# Reading a nanobody interface, mutation by mutation

The target is a helix-turn-helix domain-containing protein from Alphaproteobacteria.

Target sequence: MTDDAEIRAQTAREVCPFLSAKQTAFHLGISPNTLRGMRLAGKGPKARRHGHNWRYHIDDIETWSLARSGGEDDA

Starting binder, a nanobody numbered sequentially along the chain shown: EVQLVESGGGLVQAGESLRLSCAASGSTSSILVMGWYRQPPGKQREGVAAIFSNGRTIYAESVKGRFAISKANAKNTVYLQMNSLRPEDTAVYYCKVSILEAPYWGQGTQVTVSS

Here is the predicted structure of the unmutated complex.
């Protein structure tokens, strides 16, 4: 139905795609404590303060994830 | 929920091109970012390219100038055009889409580049 296409467009326009720290950690496959530690050390995806909480834009999450994932030694 | 179907992989010679496709279905109006990752043999998965909802693209340095990501919004499909392929591009390539609730990954498609 044409309603699905219109709903998609409205969702894209209306969504401010900021994620909570918990959602961000889930997206990155790390614990929330690891994400917090990275933030406190000045590392990780760009974080933005909103009141008592931290928020992360999905674009910044994916930018960081894409750049970060090549960090490998064999160990 | 989003389902991803990848295609376009295969065996090619160095210097040749391939085009990967990833078609998304399900709750596709929720997709915020689409992209490609790859896992070379014996190595960890690494980022290749991403395309954002506003059309902006980003690339890993190793593929800039050779690979191009694009999307067909009406078909909820993301493409990776891979030109000037090198043996080190050999990997399983994974489509990734991100919605607010979760990332979703494709099953992977093998790309093998022989010298």
């Amino acid at each position: 139905m044409t309603d699905d296409a219109e709903i998609r467009a409205q969702t894209a326009r209306e969504v401010c795609p900021f994620l909570s720290a918990k959602q961000t950690a889930f997206h990155l496959g790390i614990s929330p404590n690891t994400l917090r530690g990275m933030r406190l050390a000045g590392k990780g995806p760009k974080a933005r303060r909103h009141g008592h909480n931290w928020r992360y834009h999905i674009d910044d999450i994916e930018t960081w994830s894409l750049a970060r994932s090549g960090g490998e030694d064999d160990a | 929920e989003v389902q991803l179907v990848e295609s376009g992989g295969g065996l090619v010679q160095a210097g040749e091109s391939l085009r990967l496709s990833c078609a998304a279905s399900g709750s596709t109006s929720s997709i915020l970012v689409m992209g490609w990752y790859r896992q070379p043999p014996g190595k960890q998965r690494e980022g290749v390219a991403a395309i954002f909802s506003n059309g902006r693209t980003i690339y890993a340095e190793s593929v800039k100038g050779r690979f191009a990501i694009s999307k067909a919004n009406a078909k909820n499909t993301v493409y990776l055009q891979m030109n000037s392929l090198r043996p080190e591009d050999t990997a399983v390539y994974y489509c990734k889409v991100s919605i607010l609730e979760a990332p979703y990954w494709g099953q992977g498609t093998q790309v093998t580049v022989s010298s």

Nothing here was measured in a lab: the structures are computed, and each effect is called from a structure prediction model's own score for the interface.

## 1. S29E/I99H

The baseline is the starting nanobody. Its S29, in CDR1, has no steady contact with the target, while I99, in CDR3, makes a backbone H-bond to the target's H27. The first mutation brings in a negative charge, the second a polar ring. Here's what S29E/I99H is predicted to do to this binder: it lowers affinity. The model no longer places either new side chain with confidence. Perhaps position 99 prefers a greasy side chain, but the two mutations come together, so neither can be blamed alone. The baseline stays as it was.

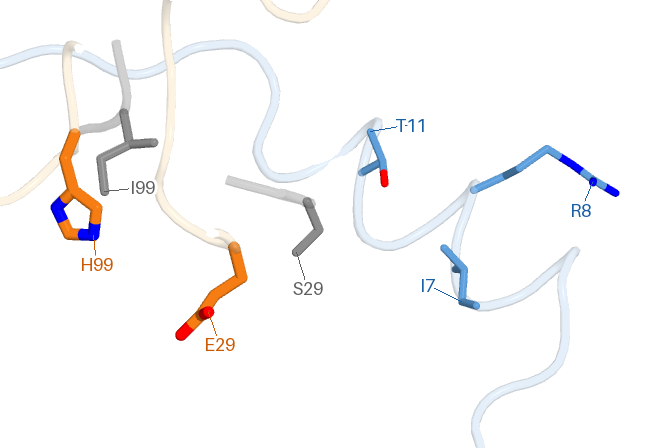
S29E and I99H, with the old side chains in gray, the new ones in orange and the target's I7, R8 and T11 in blue. Dashes in these pictures mark polar contacts in a single prediction; a bond that most other predictions lack is treated as absent in the text.

## 2. I99N/P103V

I99 is changed again, this time to a polar amide. P103, also in CDR3, packs against the target's H27 and becomes valine. From what the model says, I99N/P103V likely diminishes binding. Neither N99 nor V103 gets a reliable placement, so there are no new contacts to read. A polar side chain at 99 may again be a poor substitute for isoleucine, though the loss of the proline could matter as much. The baseline is unchanged.

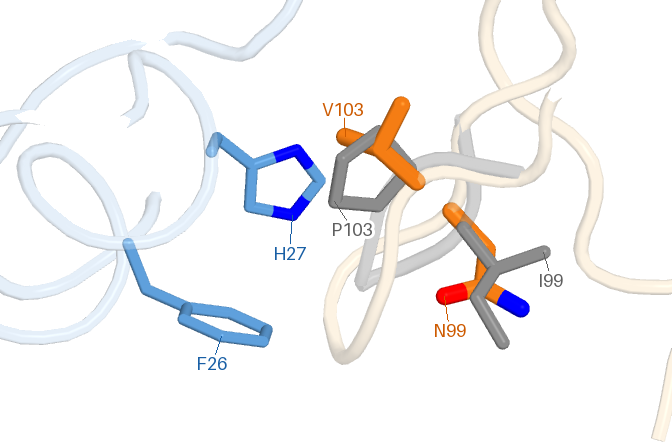
I99N and P103V, with the mutant laid onto the earlier design's pose, near the target's F26 and H27.

## 3. A102G

A102 sits in CDR3, where its small side chain packs on the target's F26 and its backbone H-bonds to H27. Glycine removes only a methyl group. It is the A102G mutant whose predicted binding is assessed here, and that binding is about on par with the baseline's. G102 keeps the backbone H-bond to H27 and loses the packing on F26. The likely reading is that so small a side chain contributes little. The baseline keeps its alanine.

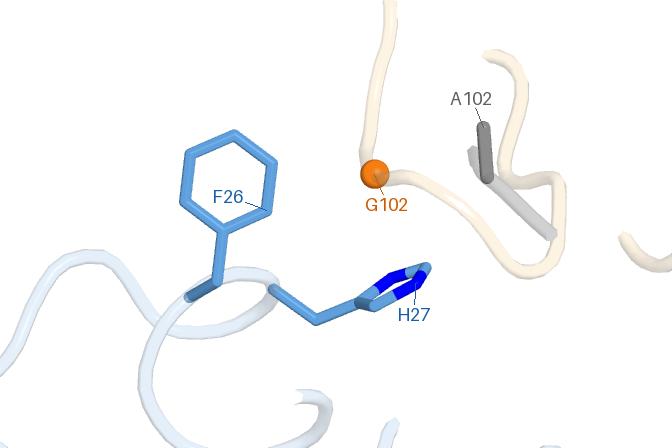
A102G beside the target's F26 and H27.

## 4. P103K

P103 packs on the target's H27, and here it alone is swapped for a long, positively charged lysine. The P103K mutant is predicted to show weaker binding than the baseline. K103 has no confident position in the model, so the packing on H27 can't be counted on. A flexible, charged chain is probably a poor stand-in for compact, nonpolar proline. The baseline does not change.

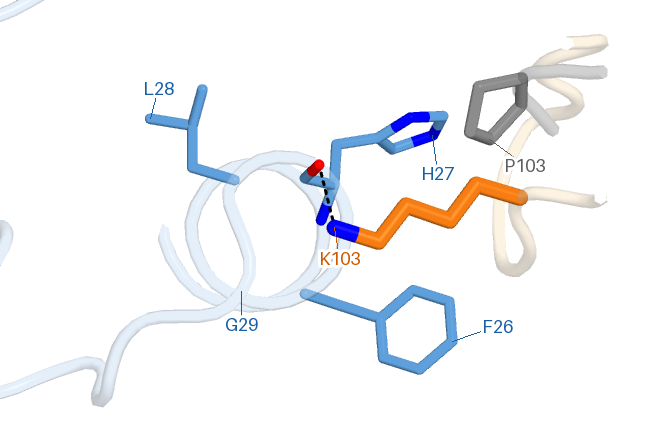
P103K near the target's F26, H27, L28 and G29.

## 5. L32R/I99L

L32, in CDR1, packs on the target's P17 and I58. I99 offers its backbone H-bond to H27. The mutations put a positive charge at 32 and a differently branched aliphatic at 99. L32R/I99L, predicted call: better. The side chain of R32 now H-bonds to the backbone of the target's V15 and still packs on I58, while L99 keeps the bond to H27. Nearby, S98 packs on E62, and L100 packs on P17 and I58. Arginine's reach and polarity may explain the new H-bond, but the gain belongs to the pair. This mutant becomes the baseline.

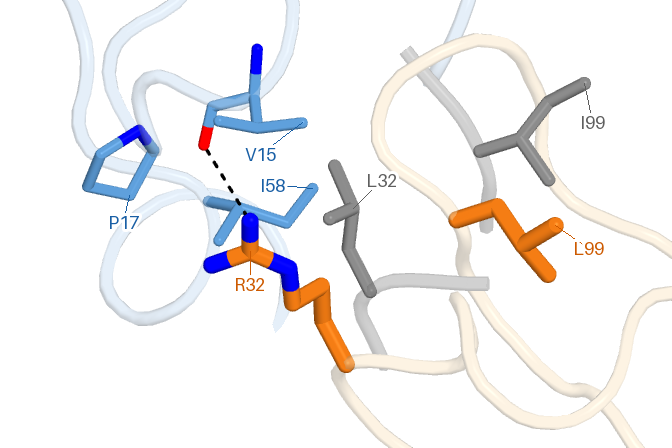
L32R and I99L, with the target's V15, P17 and I58.

## 6. R32F/E101L

The new R32 is replaced by phenylalanine, which can pack but has no charge. E101, in CDR3, has only slight contact with the target's F26 and H27, and becomes leucine. The predicted effect of R32F/E101L on binding, judged against the baseline, is a reduction. F32 packs on P17 and I58, but the H-bond to V15's backbone is gone. L101 still makes only marginal contact, now with Q23 as well. L100 loses its packing on I58, and A102 loses F26. The missing H-bond is a plausible cause, though not an isolated one. R32 and E101 stay in the baseline.

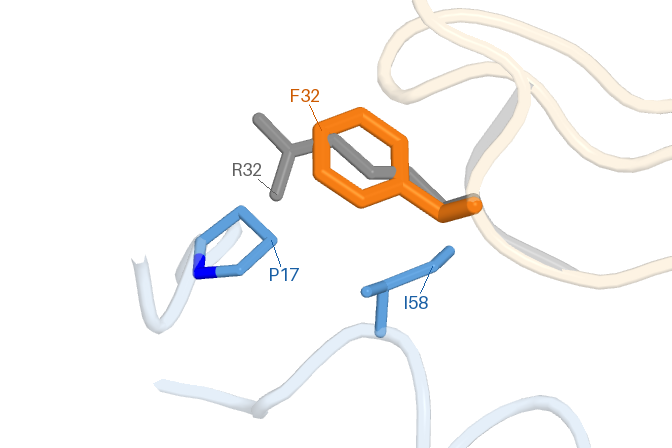
R32F beside the target's P17 and I58, with the old binder laid onto the new pose.

## 7. L100W

L100, in CDR3, packs on the target's C16, P17, L19 and I58, and its backbone H-bonds to H27. Tryptophan is much larger, flat and rigid. Here's what L100W is predicted to do to this binder: it lowers affinity, and by a wide margin. The model finds no trustworthy placement for W100. The likely problem is bulk and stiffness where leucine already touches so many residues. The baseline keeps L100.

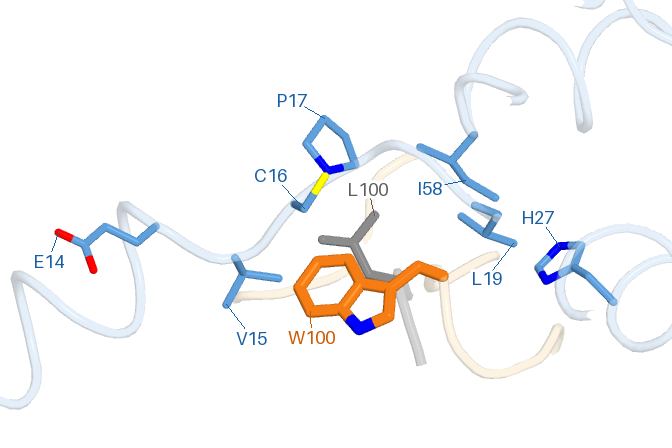
L100W among the target's E14, V15, C16, P17, L19, H27 and I58.

## 8. R32W/K96Y

R32 H-bonds to V15's backbone and packs on the target's I58. K96, in CDR3, forms a salt bridge with the target's E62. Both positive charges give way to aromatic rings. From what the model says, R32W/K96Y likely diminishes binding, and severely. Neither W32 nor Y96 is placed with confidence. Tyrosine cannot form a salt bridge with E62, which probably hurts, but the share due to each mutation is unknown. The baseline carries on unchanged.

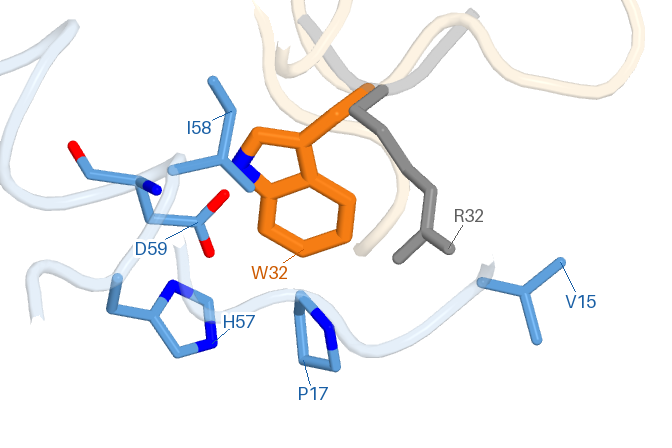
R32W, with the mutant laid onto the earlier design's pose, near the target's V15, P17, H57, I58 and D59.

## 9. I58W

The binder's own I58, in CDR2, packs on the target's T63 and L66. Tryptophan offers a broader, aromatic surface. It is the I58W mutant whose predicted binding is assessed here, and that binding is stronger than the baseline's. W58 packs on L66 and A67, giving up T63. Y37 gains an H-bond to E62 and K96 packs on E62, while S98 no longer packs there. The larger nonpolar surface probably suits L66 and A67. With a single mutation, the gain can be credited to W58, which enters the baseline.

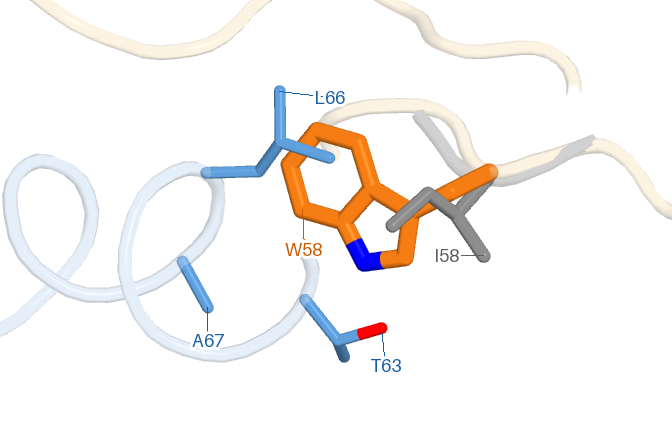
I58W against the target's T63, L66 and A67.

## 10. A50L

A50, in CDR2, packs on the target's L66. Leucine is also nonpolar, only bigger. The A50L mutant is expected to bind far less strongly than the baseline. L50 still packs on L66, and S53 gains H-bonds to D59 through both backbone and side chain. However, Y37 loses its H-bonds to E62 and S65, packing on S69 instead, and W58 loses A67. The extra bulk likely disturbs its neighbors. A50 remains in the baseline.

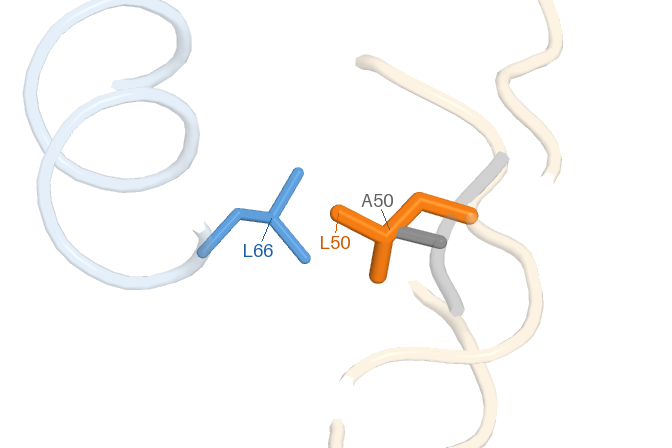
A50L beside the target's L66.

## 11. F52W/L99F

F52, in CDR2, packs on the target's D59, and L99 makes its backbone H-bond to H27. Both mutations install larger aromatic side chains. F52W/L99F, predicted call: much worse. W52 H-bonds to D59 and packs on L66, and F99 keeps the bond to H27. R32 gains a salt bridge with D59, Q44 packs on G70, and S98 packs on E62. Against that, Y37 loses its H-bond to E62, G47 its backbone H-bond to S69, and K96 its packing on E62. With gains and losses this mixed, the contacts don't explain so large a drop. The baseline stands.

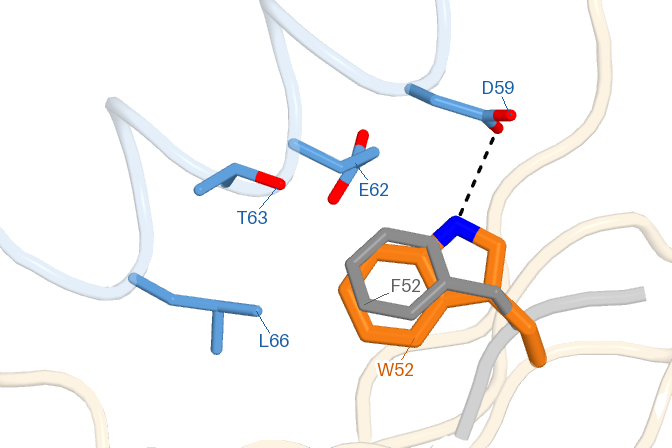
F52W near the target's D59, E62, T63 and L66.

## 12. S98P/L99Y

S98, in CDR3, H-bonds to the target's E62, and L99 again has its backbone H-bond to H27. The first mutation removes a hydroxyl, the second adds a polar aromatic ring. The predicted effect of S98P/L99Y on binding, judged against the baseline, is a large reduction. P98 packs on I58 and E62 but no longer H-bonds to E62. Y99 keeps the bond to H27, R32 gains a salt bridge with D59, and L100 loses V15. Losing the serine's hydroxyl may matter, but Y99 could share the blame. The baseline is not replaced.

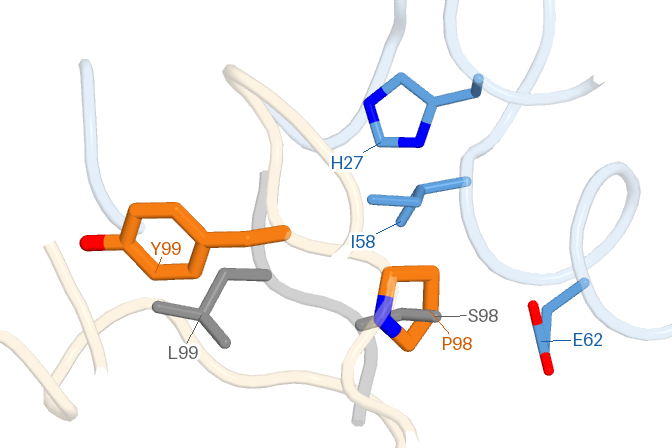
S98P and L99Y near the target's H27, I58 and E62.

## 13. L99F

Phenylalanine returns at 99, this time alone, in place of the leucine whose backbone H-bonds to H27. Here's what L99F is predicted to do to this binder: it lowers affinity. F99 keeps the H-bond, so the damage seems to lie next door, where L100 loses its packing on V15 and C16. A bulky ring at 99 may push its neighbor out of place. L99 stays in the baseline.

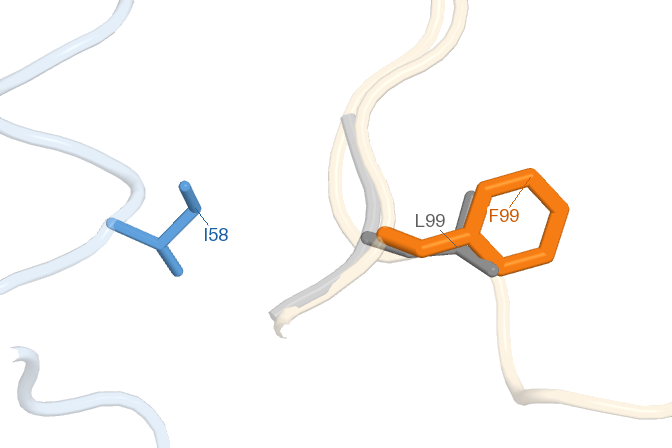
L99F, with the target's I58.

## 14. A50D/E101Y

A50 packs on the target's L66, and E101 has slight contact with F26 and H27. One mutation adds a negative charge, while the other trades one for an aromatic ring. From what the model says, A50D/E101Y likely diminishes binding, and drastically. Neither D50 nor Y101 is placed reliably. A charged side chain is a poor match for nonpolar L66, which may be the main fault, though E101Y is not ruled out. The baseline keeps both old residues.

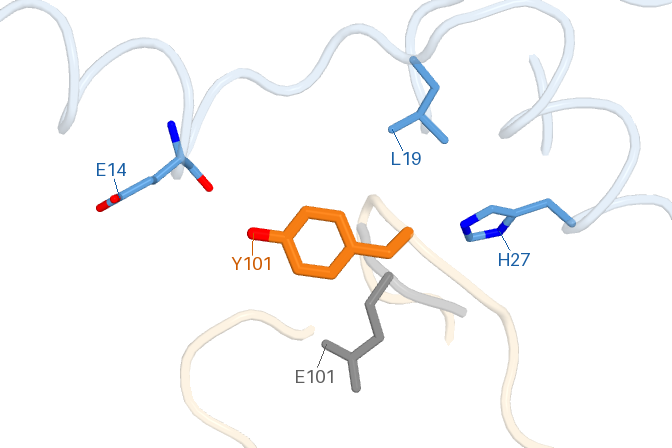
E101Y, with the mutant laid onto the earlier design's pose, near the target's E14, L19 and H27.

## 15. F52Y/L100R

F52 packs on D59. L100 packs on the target's V15, C16, P17, L19 and I58, with a backbone H-bond to H27. The mutations add a hydroxyl at 52 and a long positive side chain at 100. It is the F52Y/L100R mutant whose predicted binding is assessed here, and that binding is stronger than the baseline's. Y52 still packs on D59 and H-bonds to T63. The side chain of R100 H-bonds to the backbone of R13, C16 and F18 and packs on E14 and L19, while its backbone keeps H27. G47 loses its H-bond to S69. The added polar groups probably help, but the credit is shared. This mutant is the new baseline.

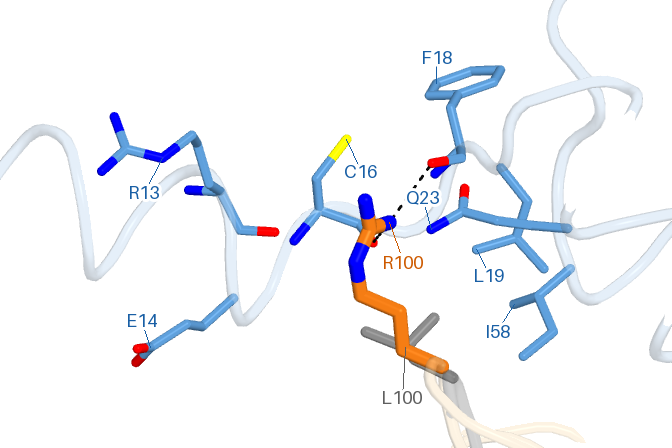
L100R among the target's R13, E14, C16, F18, L19, Q23 and I58.

## 16. Y52V

Y52 packs on the target's D59 and H-bonds to T63. Valine has neither ring nor hydroxyl. The Y52V mutant is predicted to bind much less strongly than the baseline. V52 has no dependable position in the model. The likely reason is that a small aliphatic side chain cannot replace the tyrosine's ring and H-bond. Y52 stays in the baseline.

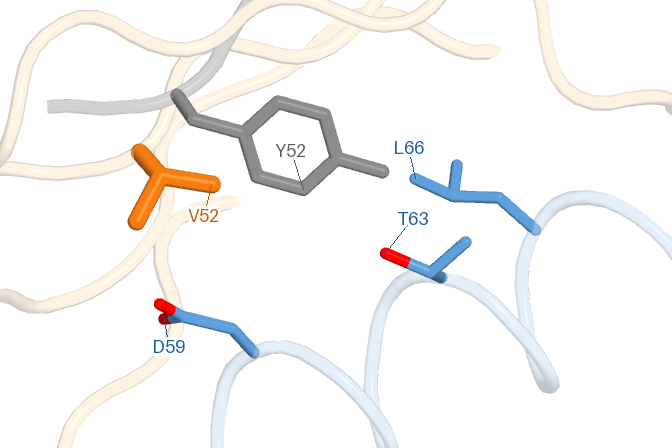
Y52V near the target's D59, T63 and L66.

## 17. R32I/Y52S

In this baseline R32 packs on the target's I58, and Y52 holds D59 and T63. Isoleucine removes the charge at 32, and serine keeps a hydroxyl at 52 but drops the ring. R32I/Y52S, predicted call: much worse. Neither new residue is placed with confidence. Serine's hydroxyl alone seems not to make up for the lost ring, although R32I may add to the damage. The baseline is kept.

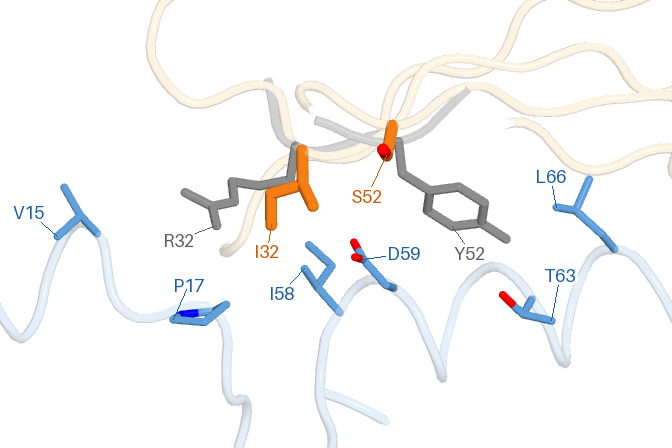
R32I and Y52S, with the mutant laid onto the earlier design's pose, near the target's V15, P17, I58, D59, T63 and L66.

## 18. R32I

Now R32, packing on the target's I58, is changed to isoleucine by itself. The predicted effect of R32I on binding, judged against the baseline, is a reduction. I32 still packs on I58, but the side chain of R100 loses its H-bond to R13's backbone. Packing alone, it appears, does not replace what the arginine provides. The baseline keeps R32.

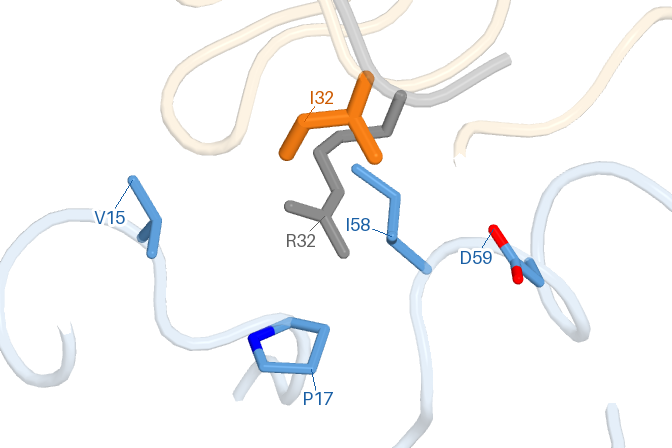
R32I near the target's V15, P17, I58 and D59.

## The final design

The baseline left standing, the F52Y/L100R mutant of trial 15, is the best design overall.

Final binder: EVQLVESGGGLVQAGESLRLSCAASGSTSSIRVMGWYRQPPGKQREGVAAIYSNGRTWYAESVKGRFAISKANAKNTVYLQMNSLRPEDTAVYYCKVSLREAPYWGQGTQVTVSS

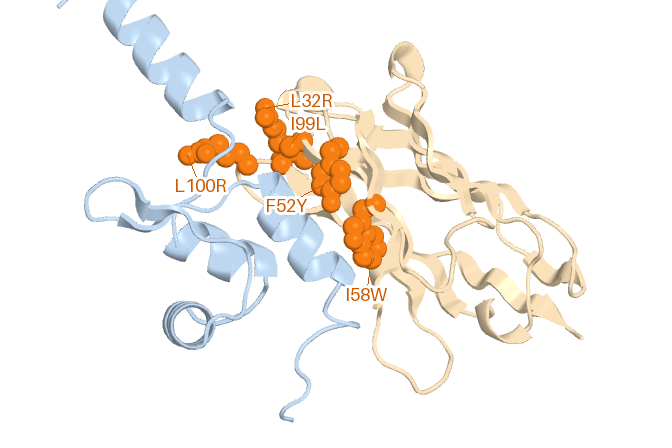
The whole final complex, with the target in pale blue, the binder in pale orange and the side chains that differ from the start as orange spheres.

## What this target wants from a binder

The final design carries L32R, F52Y, I58W, I99L and L100R, and its predicted binding is far stronger than the starting nanobody's.

On the target's L66 and A67, the predictions favor a broad aromatic at 58, where tryptophan wins on its own merits, beside a small residue at 50. Leucine at 50 is predicted to be very costly, and aspartate fares just as badly in a paired mutant. Position 52 calls for an aromatic ring of the right size to meet D59. Tyrosine, which also reaches T63, is in the best design, valine fails alone, and serine and tryptophan fail in pairs.

The target's E62 favors partners that can bond to it. K96 supplies a positive charge and S98 an H-bond, though both were tested only alongside other mutations.

Around V15 to L19, arginine looks useful at 32 and 100. Changing R32 to isoleucine is predicted to reduce binding. R100 arrives together with Y52, so its own share is unknown, but rigid tryptophan at 100 is clearly disfavored.

Near H27, the predictions favor leucine at 99. Phenylalanine there is worse even with the backbone H-bond intact, and polar replacements appear only in losing pairs. Proline suits 103, where lysine is predicted to reduce binding, while 102 tolerates either alanine or glycine.

The broader lesson is that keeping a residue's own contact is not enough. A50L and L99F both keep theirs, yet their neighbors lose contacts and predicted binding falls.